Tuning a helical minibinder against a DUF541 protein

The binder covered a largely hydrophobic surface on a DUF541 domain-containing protein from Bacillaceae, where a helix lies beside a sheet and charged residues dot the margins. It reached this surface mainly with its first and third helices.

Target sequence: MVYYRNVLPMRNANVLTVFGEGKVHVEPNLAFITIGIVRENKNLQTAQAENSVASNNVIQALLALGINPNHIRTVEYRIDNVYDFVDGKQIFRAYEVRHLLEVRVENIGQIGLVVDTAVAQGANIIFNIRFDTSNRSAKYHEALTLALSDAHAKARTITNGLGVVFQLIPIEITETRQGVVPVPYQTFTLEKVAGASTPIEPGTLQIEASLIAKFLY

Starting binder, 92 residues: MFDEFELWEIHKDLRSILSQLKGNPSAKERKKLRKKFKKAAKKYKKQAKKFASETAKYKDNKVYALKAYIYKKQLKILKKLMKKIEKFLKKA

Here is the predicted structure of the unmutated complex.
Amino acid sequence: MVYYRNVLPMRNANVLTVFGEGKVHVEPNLAFITIGIVRENKNLQTAQAENSVASNNVIQALLALGINPNHIRTVEYRIDNVYDFVDGKQIFRAYEVRHLLEVRVENIGQIGLVVDTAVAQGANIIFNIRFDTSNRSAKYHEALTLALSDAHAKARTITNGLGVVFQLIPIEITETRQGVVPVPYQTFTLEKVAGASTPIEPGTLQIEASLIAKFLY
Amino acid sequence: MFDEFELWEIHKDLRSILSQLKGNPSAKERKKLRKKFKKAAKKYKKQAKKFASETAKYKDNKVYALKAYIYKKQLKILKKLMKKIEKFLKKA
């Protein structure tokens, strides 16, 4: 008897390990942007007061646009000293007060108005725009399903090449933390660098999942 | 592509330069600040050139257009700050 499955009361080590990947494309329906207010003054209380007035004006104007108060968050409030150099000595000159707000914009078409309104009300730092989807978790689960299908397809391809069968139920699955939500800009760049035609909609997000699966064969 | 952290660093440098110019610096320190300003201005021109080149390349991408709009606003803020610094450097 030479059939591996039929004669194994004992341990054997025919284990196939594959890396499965799944990718899902989704239209972004959220944007996050960081809006900053910076003010300087020789007097700390004055610098803080000027920043507070400008920050409040920005926040009130954004609320007037219909932005939920819970979607405007302070992500940094910082006071730094500014110095002069006189005869090689460091002399205090002013306080710089920096207030960074992260704003969640649920109507992406409104982001230009949000930025223009903030700048008009006294914001002087704008950066770190990113896009997201409200269904990230559900889309990740979908990507995970695709990753499992990919692992099975790889296992089938390899075992067919060997002329053997394998057990469909893996003996081990490990979800990897490398399933990071990609930035849409990077997706476009990779498409051009590779020179290969990939049917990816411009301006979409790519959500990835990956896993390691072990199968008996 | 757009380097938002480079614009942030330029903004930080320009704010520092303007603040020190308002402090009525010595002739020696003013010369040092002029050199720092020229260096920051060179970085600004490099980023503005990248913006113009890349905006033309990806004009039809919706996500890219929104990012380009934000970057353009930041470049305008930096330009205004540079004009203020130039005025202080002229008064000497």
């Amino acid at each position: 008897m030479v059939y591996y499955r039929n004669v194994l009361p004992m341990r054997n080590a025919n284990v196939l390990t594959v890396f499965g990947e799944g990718k899902v494309h989704v239209e972004p329906n959220l944007a996050f942007i960081t809006i900053g207010i910076v003010r300087e003054n020789k007097n700390l209380q004055t610098a803080q007061a000027e920043n507070s007035v400008a920050s409040n004006n920005v926040i009130q104007a954004l609320l007037a646009l219909g932005i939920n108060p819970n979607h405007i968050r302070t992500v940094e409030y910082r006071i730094d000293n500014v110095y002069d150099f006189v005869d090689g000595k460091q002399i205090f000159r002013a306080y710089e007060v920096r207030h960074l707000l992260e704003v969640r914009v649920e109507n992406i078409g409104q982001i230009g108005l949000v930025v223009d309104t903030a700048v008009a009300q006294g914001a002087n730092i704008i950066f770190n725009i990113r896009f997201d989807t409200s269904n990230r978790s559900a889309k990740y689960h979908e990507a995970l399903t695709l990753a499992l299908s990919d692992a099975h397809a790889k296992a089938r391809t390899i075992t067919n090449g060997l002329g053997v069968v394998f057990q469909l139920i893996p003996i081990e699955i490990t979800e990897t933390r490398q399933g990071v939500v990609p930035v849409p800009y990077q997706t476009f760049t990779l498409e051009k660098v590779a020179g290969a035609s990939t049917p990816i909609e411009p301006g979409t997000l790519q959500i990835e999942a990956s896993l390691i699966a072990k199968f008996l064969y | 592509m757009f380097d938002e952290f480079e614009l942030w660093e330029i903004h930080k440098d320009l704010r520092s330069i303007l603040s020190q110019l308002k402090g009525n610096p010595s002739a020696k320190e003013r010369k040092k600040l002029r050199k720092k300003f020229k260096k920051a201005a060179k970085k600004y021109k490099k980023q503005a050139k990248k913006f113009a080149s890349e905006t033309a390349k990806y004009k039809d991408n919706k996500v890219y257009a929104l990012k380009a709009y934000i970057y353009k606003k930041q470049l305008k803020i930096l330009k205004k700050l540079m004009k203020k610094i130039e005025k202080f450097l002229k008064k000497a």

All structures and binding outcomes here were predicted by computer, and none was measured experimentally. Each variant was built on, and compared with, the best design up to that point, called the template.

The first variant, V63->H in helix 3, ranked level with the starting design. Valine had rested against target F131 and G203. Histidine kept both and added P28 and Y185 as the binder repositioned, but the wider reach brought no advantage, and the template kept valine.

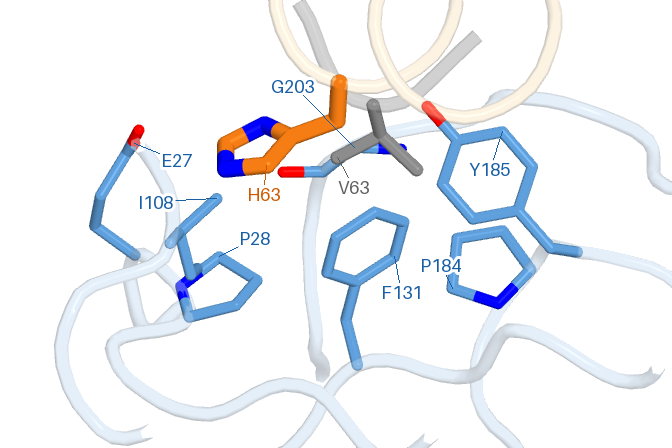
V63->H near target P28, F131, Y185 and G203, with the old side chain gray, the new one orange and target residues blue. The close-ups each come from a single predicted structure, whose polar contacts are dashed; the text counts only contacts that most of the models share.

W8->L, in helix 1, was expected to enhance affinity greatly. Tryptophan had spread over target R98, I125 and F127, whereas leucine held only F127. The lost contacts do not explain the gain, though a compact hydrophobic side chain may have sat more comfortably there than a large, rigid ring. This variant became the template.

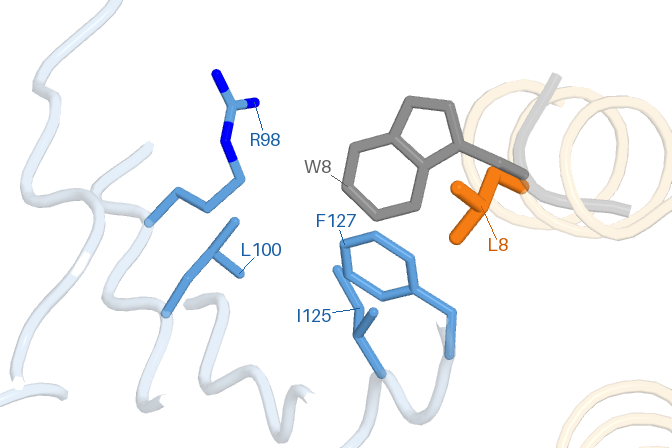
W8->L beside target R98, I125 and F127.

With R15->M + E54->R + Y58->R, predicted affinity was essentially unchanged. Binder R15 had lain against target V38 and formed a salt bridge with E96, while methionine only grazed V38, E40 and N124. In helix 2, position 54 lost its contact with target F188, and position 58 had no lasting partner before or after. The binder also moved, and any individual effects could not be separated. The template stayed.

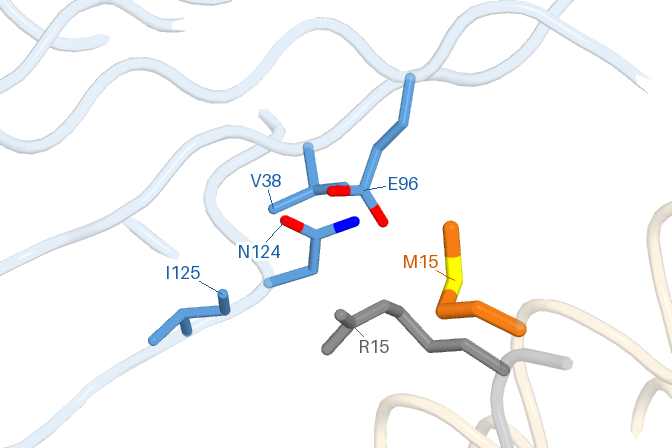
R15->M near target V38, E96 and N124.

V63->M ranked higher. Methionine preserved valine's contacts with target F131 and G203 and extended to P28, T204 and L205, while binder I70 picked up target I126. Since histidine had also reached farther without benefit, the flexible, nonpolar character of methionine probably mattered as well as its length. M63 joined L8 in the template.

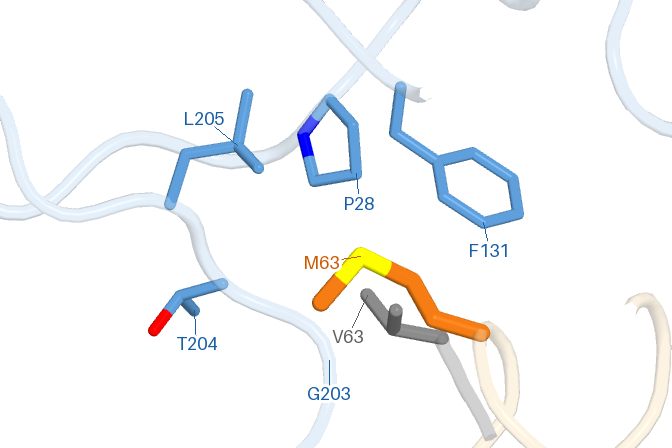
M63 replacing valine among target P28, F131, G203, T204 and L205.

K59->P, in the loop before helix 3, was expected to reduce affinity. Neither residue made lasting contact with the target, but binder I70 lost target I126. Proline restricts the backbone and may have disturbed how the following helix was presented. Lysine was retained.

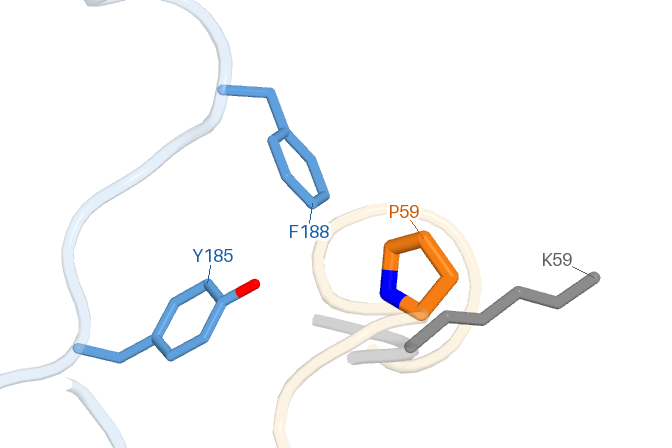
K59->P with target Y185 and F188.

The combination K43->R + M63->R + K73->A also ranked lower and was dropped. Position 43, in helix 2, stayed clear of the target. Arginine at 63 kept target P28 and F131 but lost G203, T204 and L205. Binder K73 had lain against target V115 and paired with D116, whereas alanine merely brushed V115. The binder shifted, and its L66 gained target I108. Placing a charge in the nonpolar site at 63 was a plausible cost, although it was not tested alone.

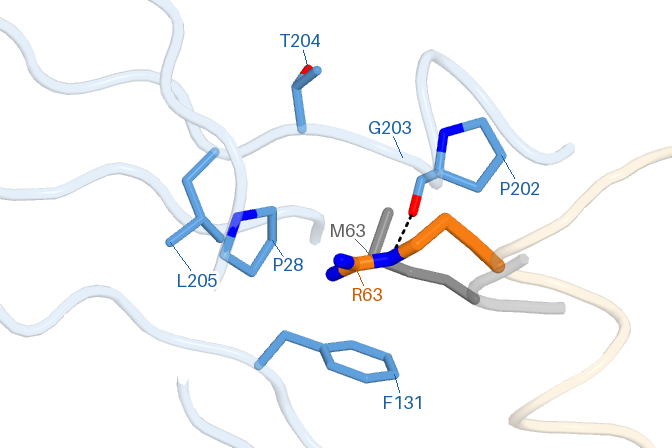
M63->R near target P28, F131, G203, T204 and L205.

A large drop in affinity was predicted for L8->E. In the current template, leucine touched both I125 and F127 of the target. Glutamate only skimmed R98 and I125, and the binder settled differently. The nearby arginine apparently could not compensate for putting a carboxylate on a hydrophobic patch, so leucine stayed.

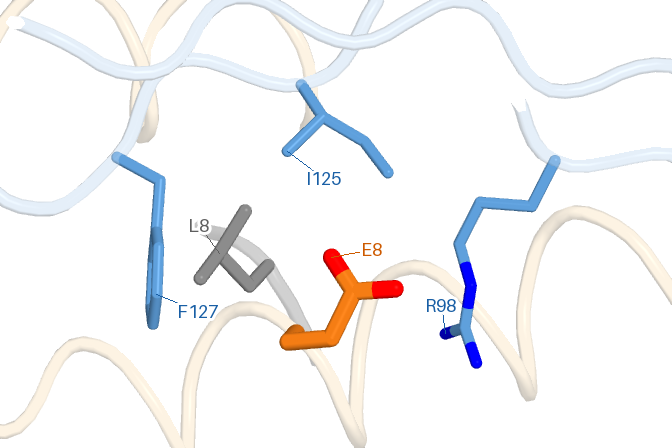
L8->E alongside target R98, I125 and F127.

E4->P + R15->L + S19->G, all in helix 1, ranked far lower. Proline still touched target F127 but lacked glutamate's hydrogen bond to the N128 backbone. Leucine gave up the target V38 contact and E96 salt bridge, and glycine lost serine's faint contact with E40 and R93. As the binder moved, its Y71 gained target F127 and its M63 lost L205. Lost polar bonds and a less stable helix could both have contributed, and none of these replacements was kept.

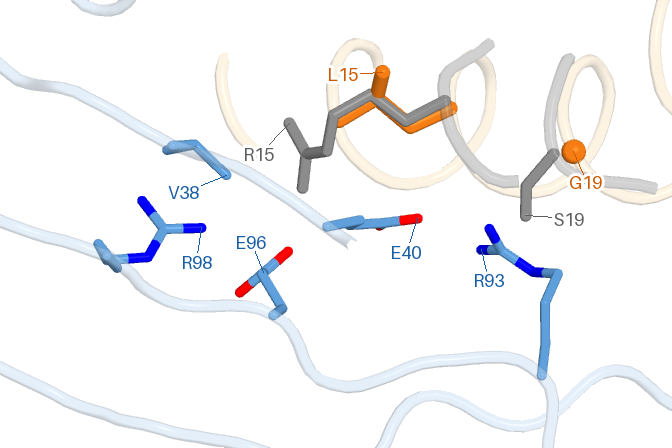
R15->L + S19->G facing target V38, E40, R93 and E96.

Next came E4->R + S19->E + L66->M, which was expected to reduce affinity. Arginine lay against target F127 and N128 without the backbone hydrogen bond, and glutamate at 19 found no steady partner. In helix 3, methionine kept target F131 but traded I111 for I108, and binder I70 lost target I33. New contacts elsewhere, including a salt bridge from binder K32 to target D87, did not offset the changes. The cause remained unresolved and the template stood.

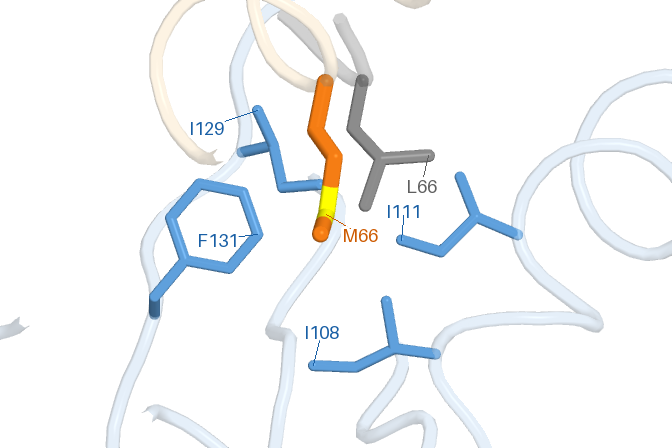
L66->M among target I108, I111, I129 and F131.

On its own, S19->G left the ranking about where it was. Glycine, like serine, made only glancing contact with target E40 and R93, while helix 3 gained some contacts and lost others. This suggested that the earlier heavy loss involving G19 owed more to its companion replacements, or to the combination. Serine remained.

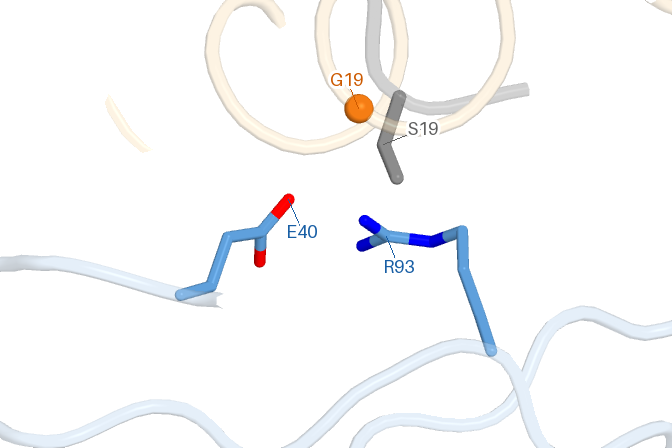
S19->G opposite target E40 and R93.

K73->W ranked below the template and was discarded. Tryptophan covered target V115, D116 and V119, exchanging lysine's salt bridge with D116 for a hydrogen bond. The binder also shifted, so the bulky ring may have kept helix 3 from seating well despite touching more of the target.

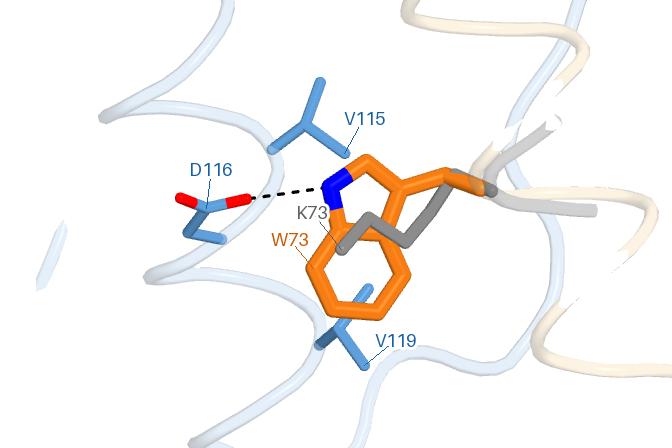
K73->W against target V115, D116 and V119.

K62->V made no appreciable difference to predicted affinity. Lysine, near the start of helix 3, had no stable target contact, and valine only just reached target G203. The position seemed too peripheral for added hydrophobicity to help, and the template was unchanged.

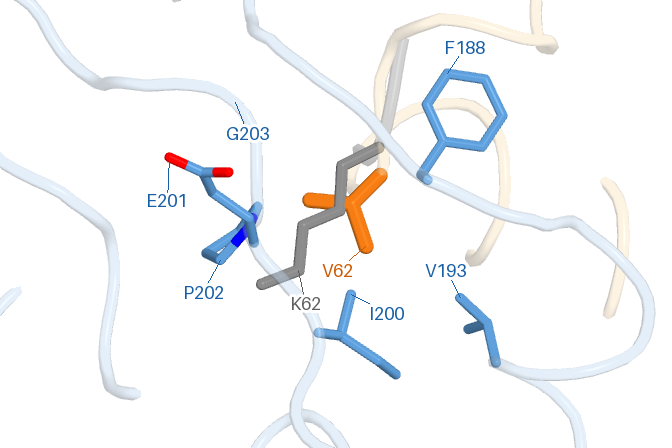
K62->V near target P202 and G203, with the old binder superimposed on the new pose.

L8->F was expected to reduce affinity. Phenylalanine touched target I125 but lost F127. With tryptophan and glutamate also behind leucine, the site appeared to prefer a moderately sized aliphatic side chain, and L8 was kept.

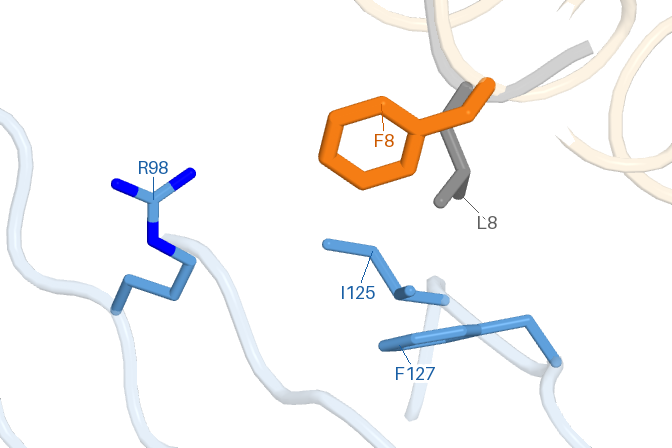
L8->F next to target R98, I125 and F127.

For Q20->W, in helix 1, the ranking held steady. Glutamine had rested on target R93. Tryptophan added D84 and V86, and binder K32 gained a hydrogen bond to the target F85 backbone. Covering more of this mostly polar margin seemed to earn little, so glutamine stayed.

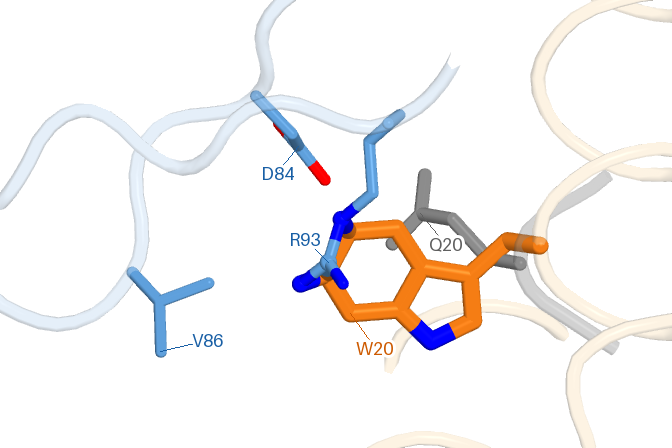
Q20->W by target D84, V86 and R93.

L66->Q ranked far lower. Leucine had nestled against target I111 and F131, while glutamine touched I108 and I111 and lost F131. Binder K67 also lost target F131, and binder E4 lost F127, although F5 gained it. Burying a polar amide among these hydrophobic side chains was probably costly, and the template kept leucine.

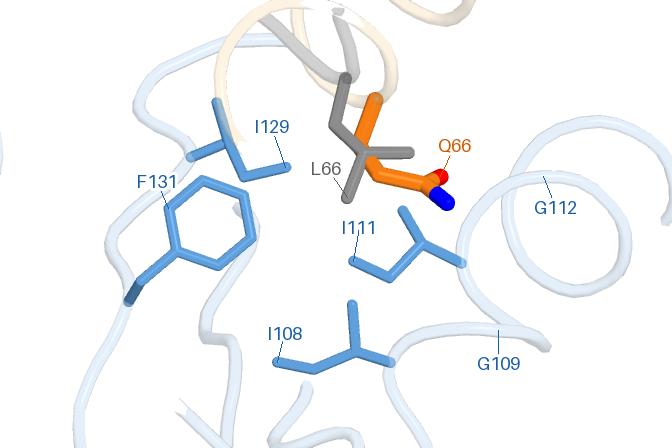
L66->Q amid target I108, I111 and F131.

Trimming helix 3 with I70->V had little effect on expected affinity. Valine retained target I33 and I126 but no longer reached I129, and a few other contacts were reshuffled. Isoleucine's full bulk seemed dispensable, but the variant did not displace the template.

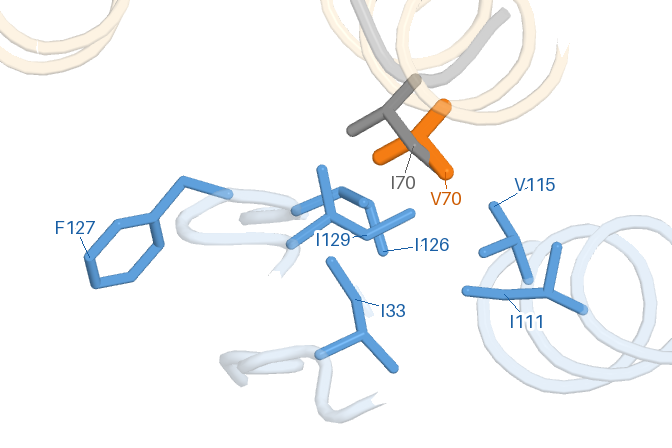
I70->V near target I33, I126 and I129.

S16->A + I70->G + K73->A was expected to enhance affinity. Position 16, in helix 1, lightly touched target R93 before and after. Glycine at 70 lost target I33 and only grazed I126 and I129, while alanine at 73 left V115 and D116 to meet I126. The binder shifted, with its S19 gaining a hydrogen bond to target E40, its L66 gaining I108, and its M63 releasing T204 and L205. Smaller side chains may have let helix 3 seat better, but no single replacement could be credited, and A73 had also appeared in a lower-ranked variant. All three were carried forward.

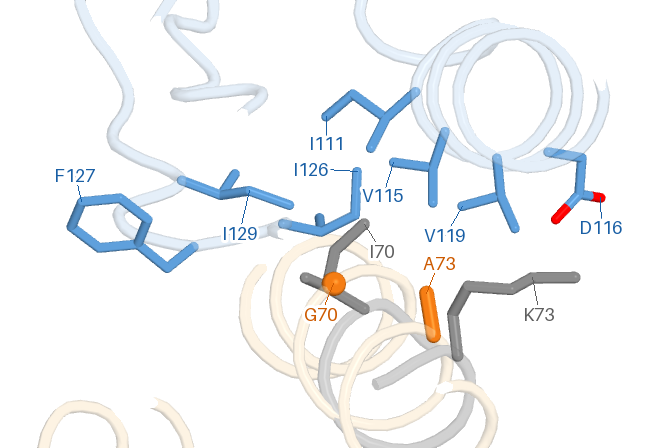
I70->G + K73->A near target V115, D116, I126 and I129.

That template was the best design overall. It carried W8->L + S16->A + V63->M + I70->G + K73->A, ranked far higher than the start, and had a confidently predicted interface.

Final binder: MFDEFELLEIHKDLRAILSQLKGNPSAKERKKLRKKFKKAAKKYKKQAKKFASETAKYKDNKMYALKAYGYKAQLKILKKLMKKIEKFLKKA

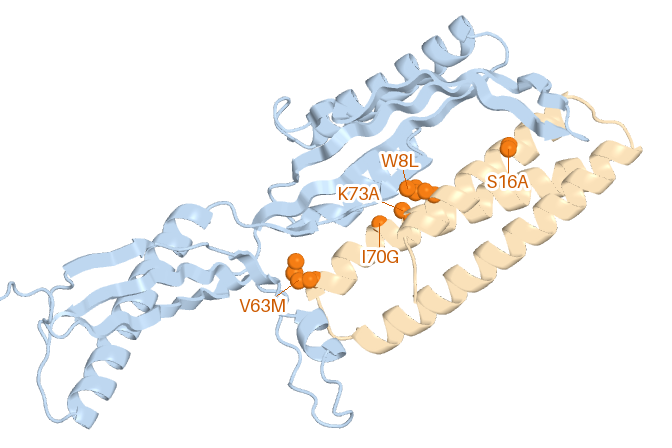
The final complex, with the target pale blue, the binder pale orange and side chains that differ from the start shown as orange spheres.

For this target, the predictions favored well-fitted nonpolar side chains at three binder positions: leucine at 8 against target F127, methionine at 63 against P28, F131 and G203, and leucine at 66 against I108, I111 and F131. Small residues at 70 and 73, facing target I126, were favored as a set with A16. Around this core, the best design retained hydrogen bonds from binder E4 and Q74 to the target backbone and salt bridges from binder R15 and K32 to target E96 and D87, though their individual worth was not established.

The predictions argued against aromatic or acidic residues at binder position 8, a polar amide at 66, tryptophan at 73, proline at 59 and, less certainly, arginine at 63. Extra hydrophobic contact at positions 20 and 62 brought no predicted benefit, suggesting that fit on the central patch mattered more than covering additional surface.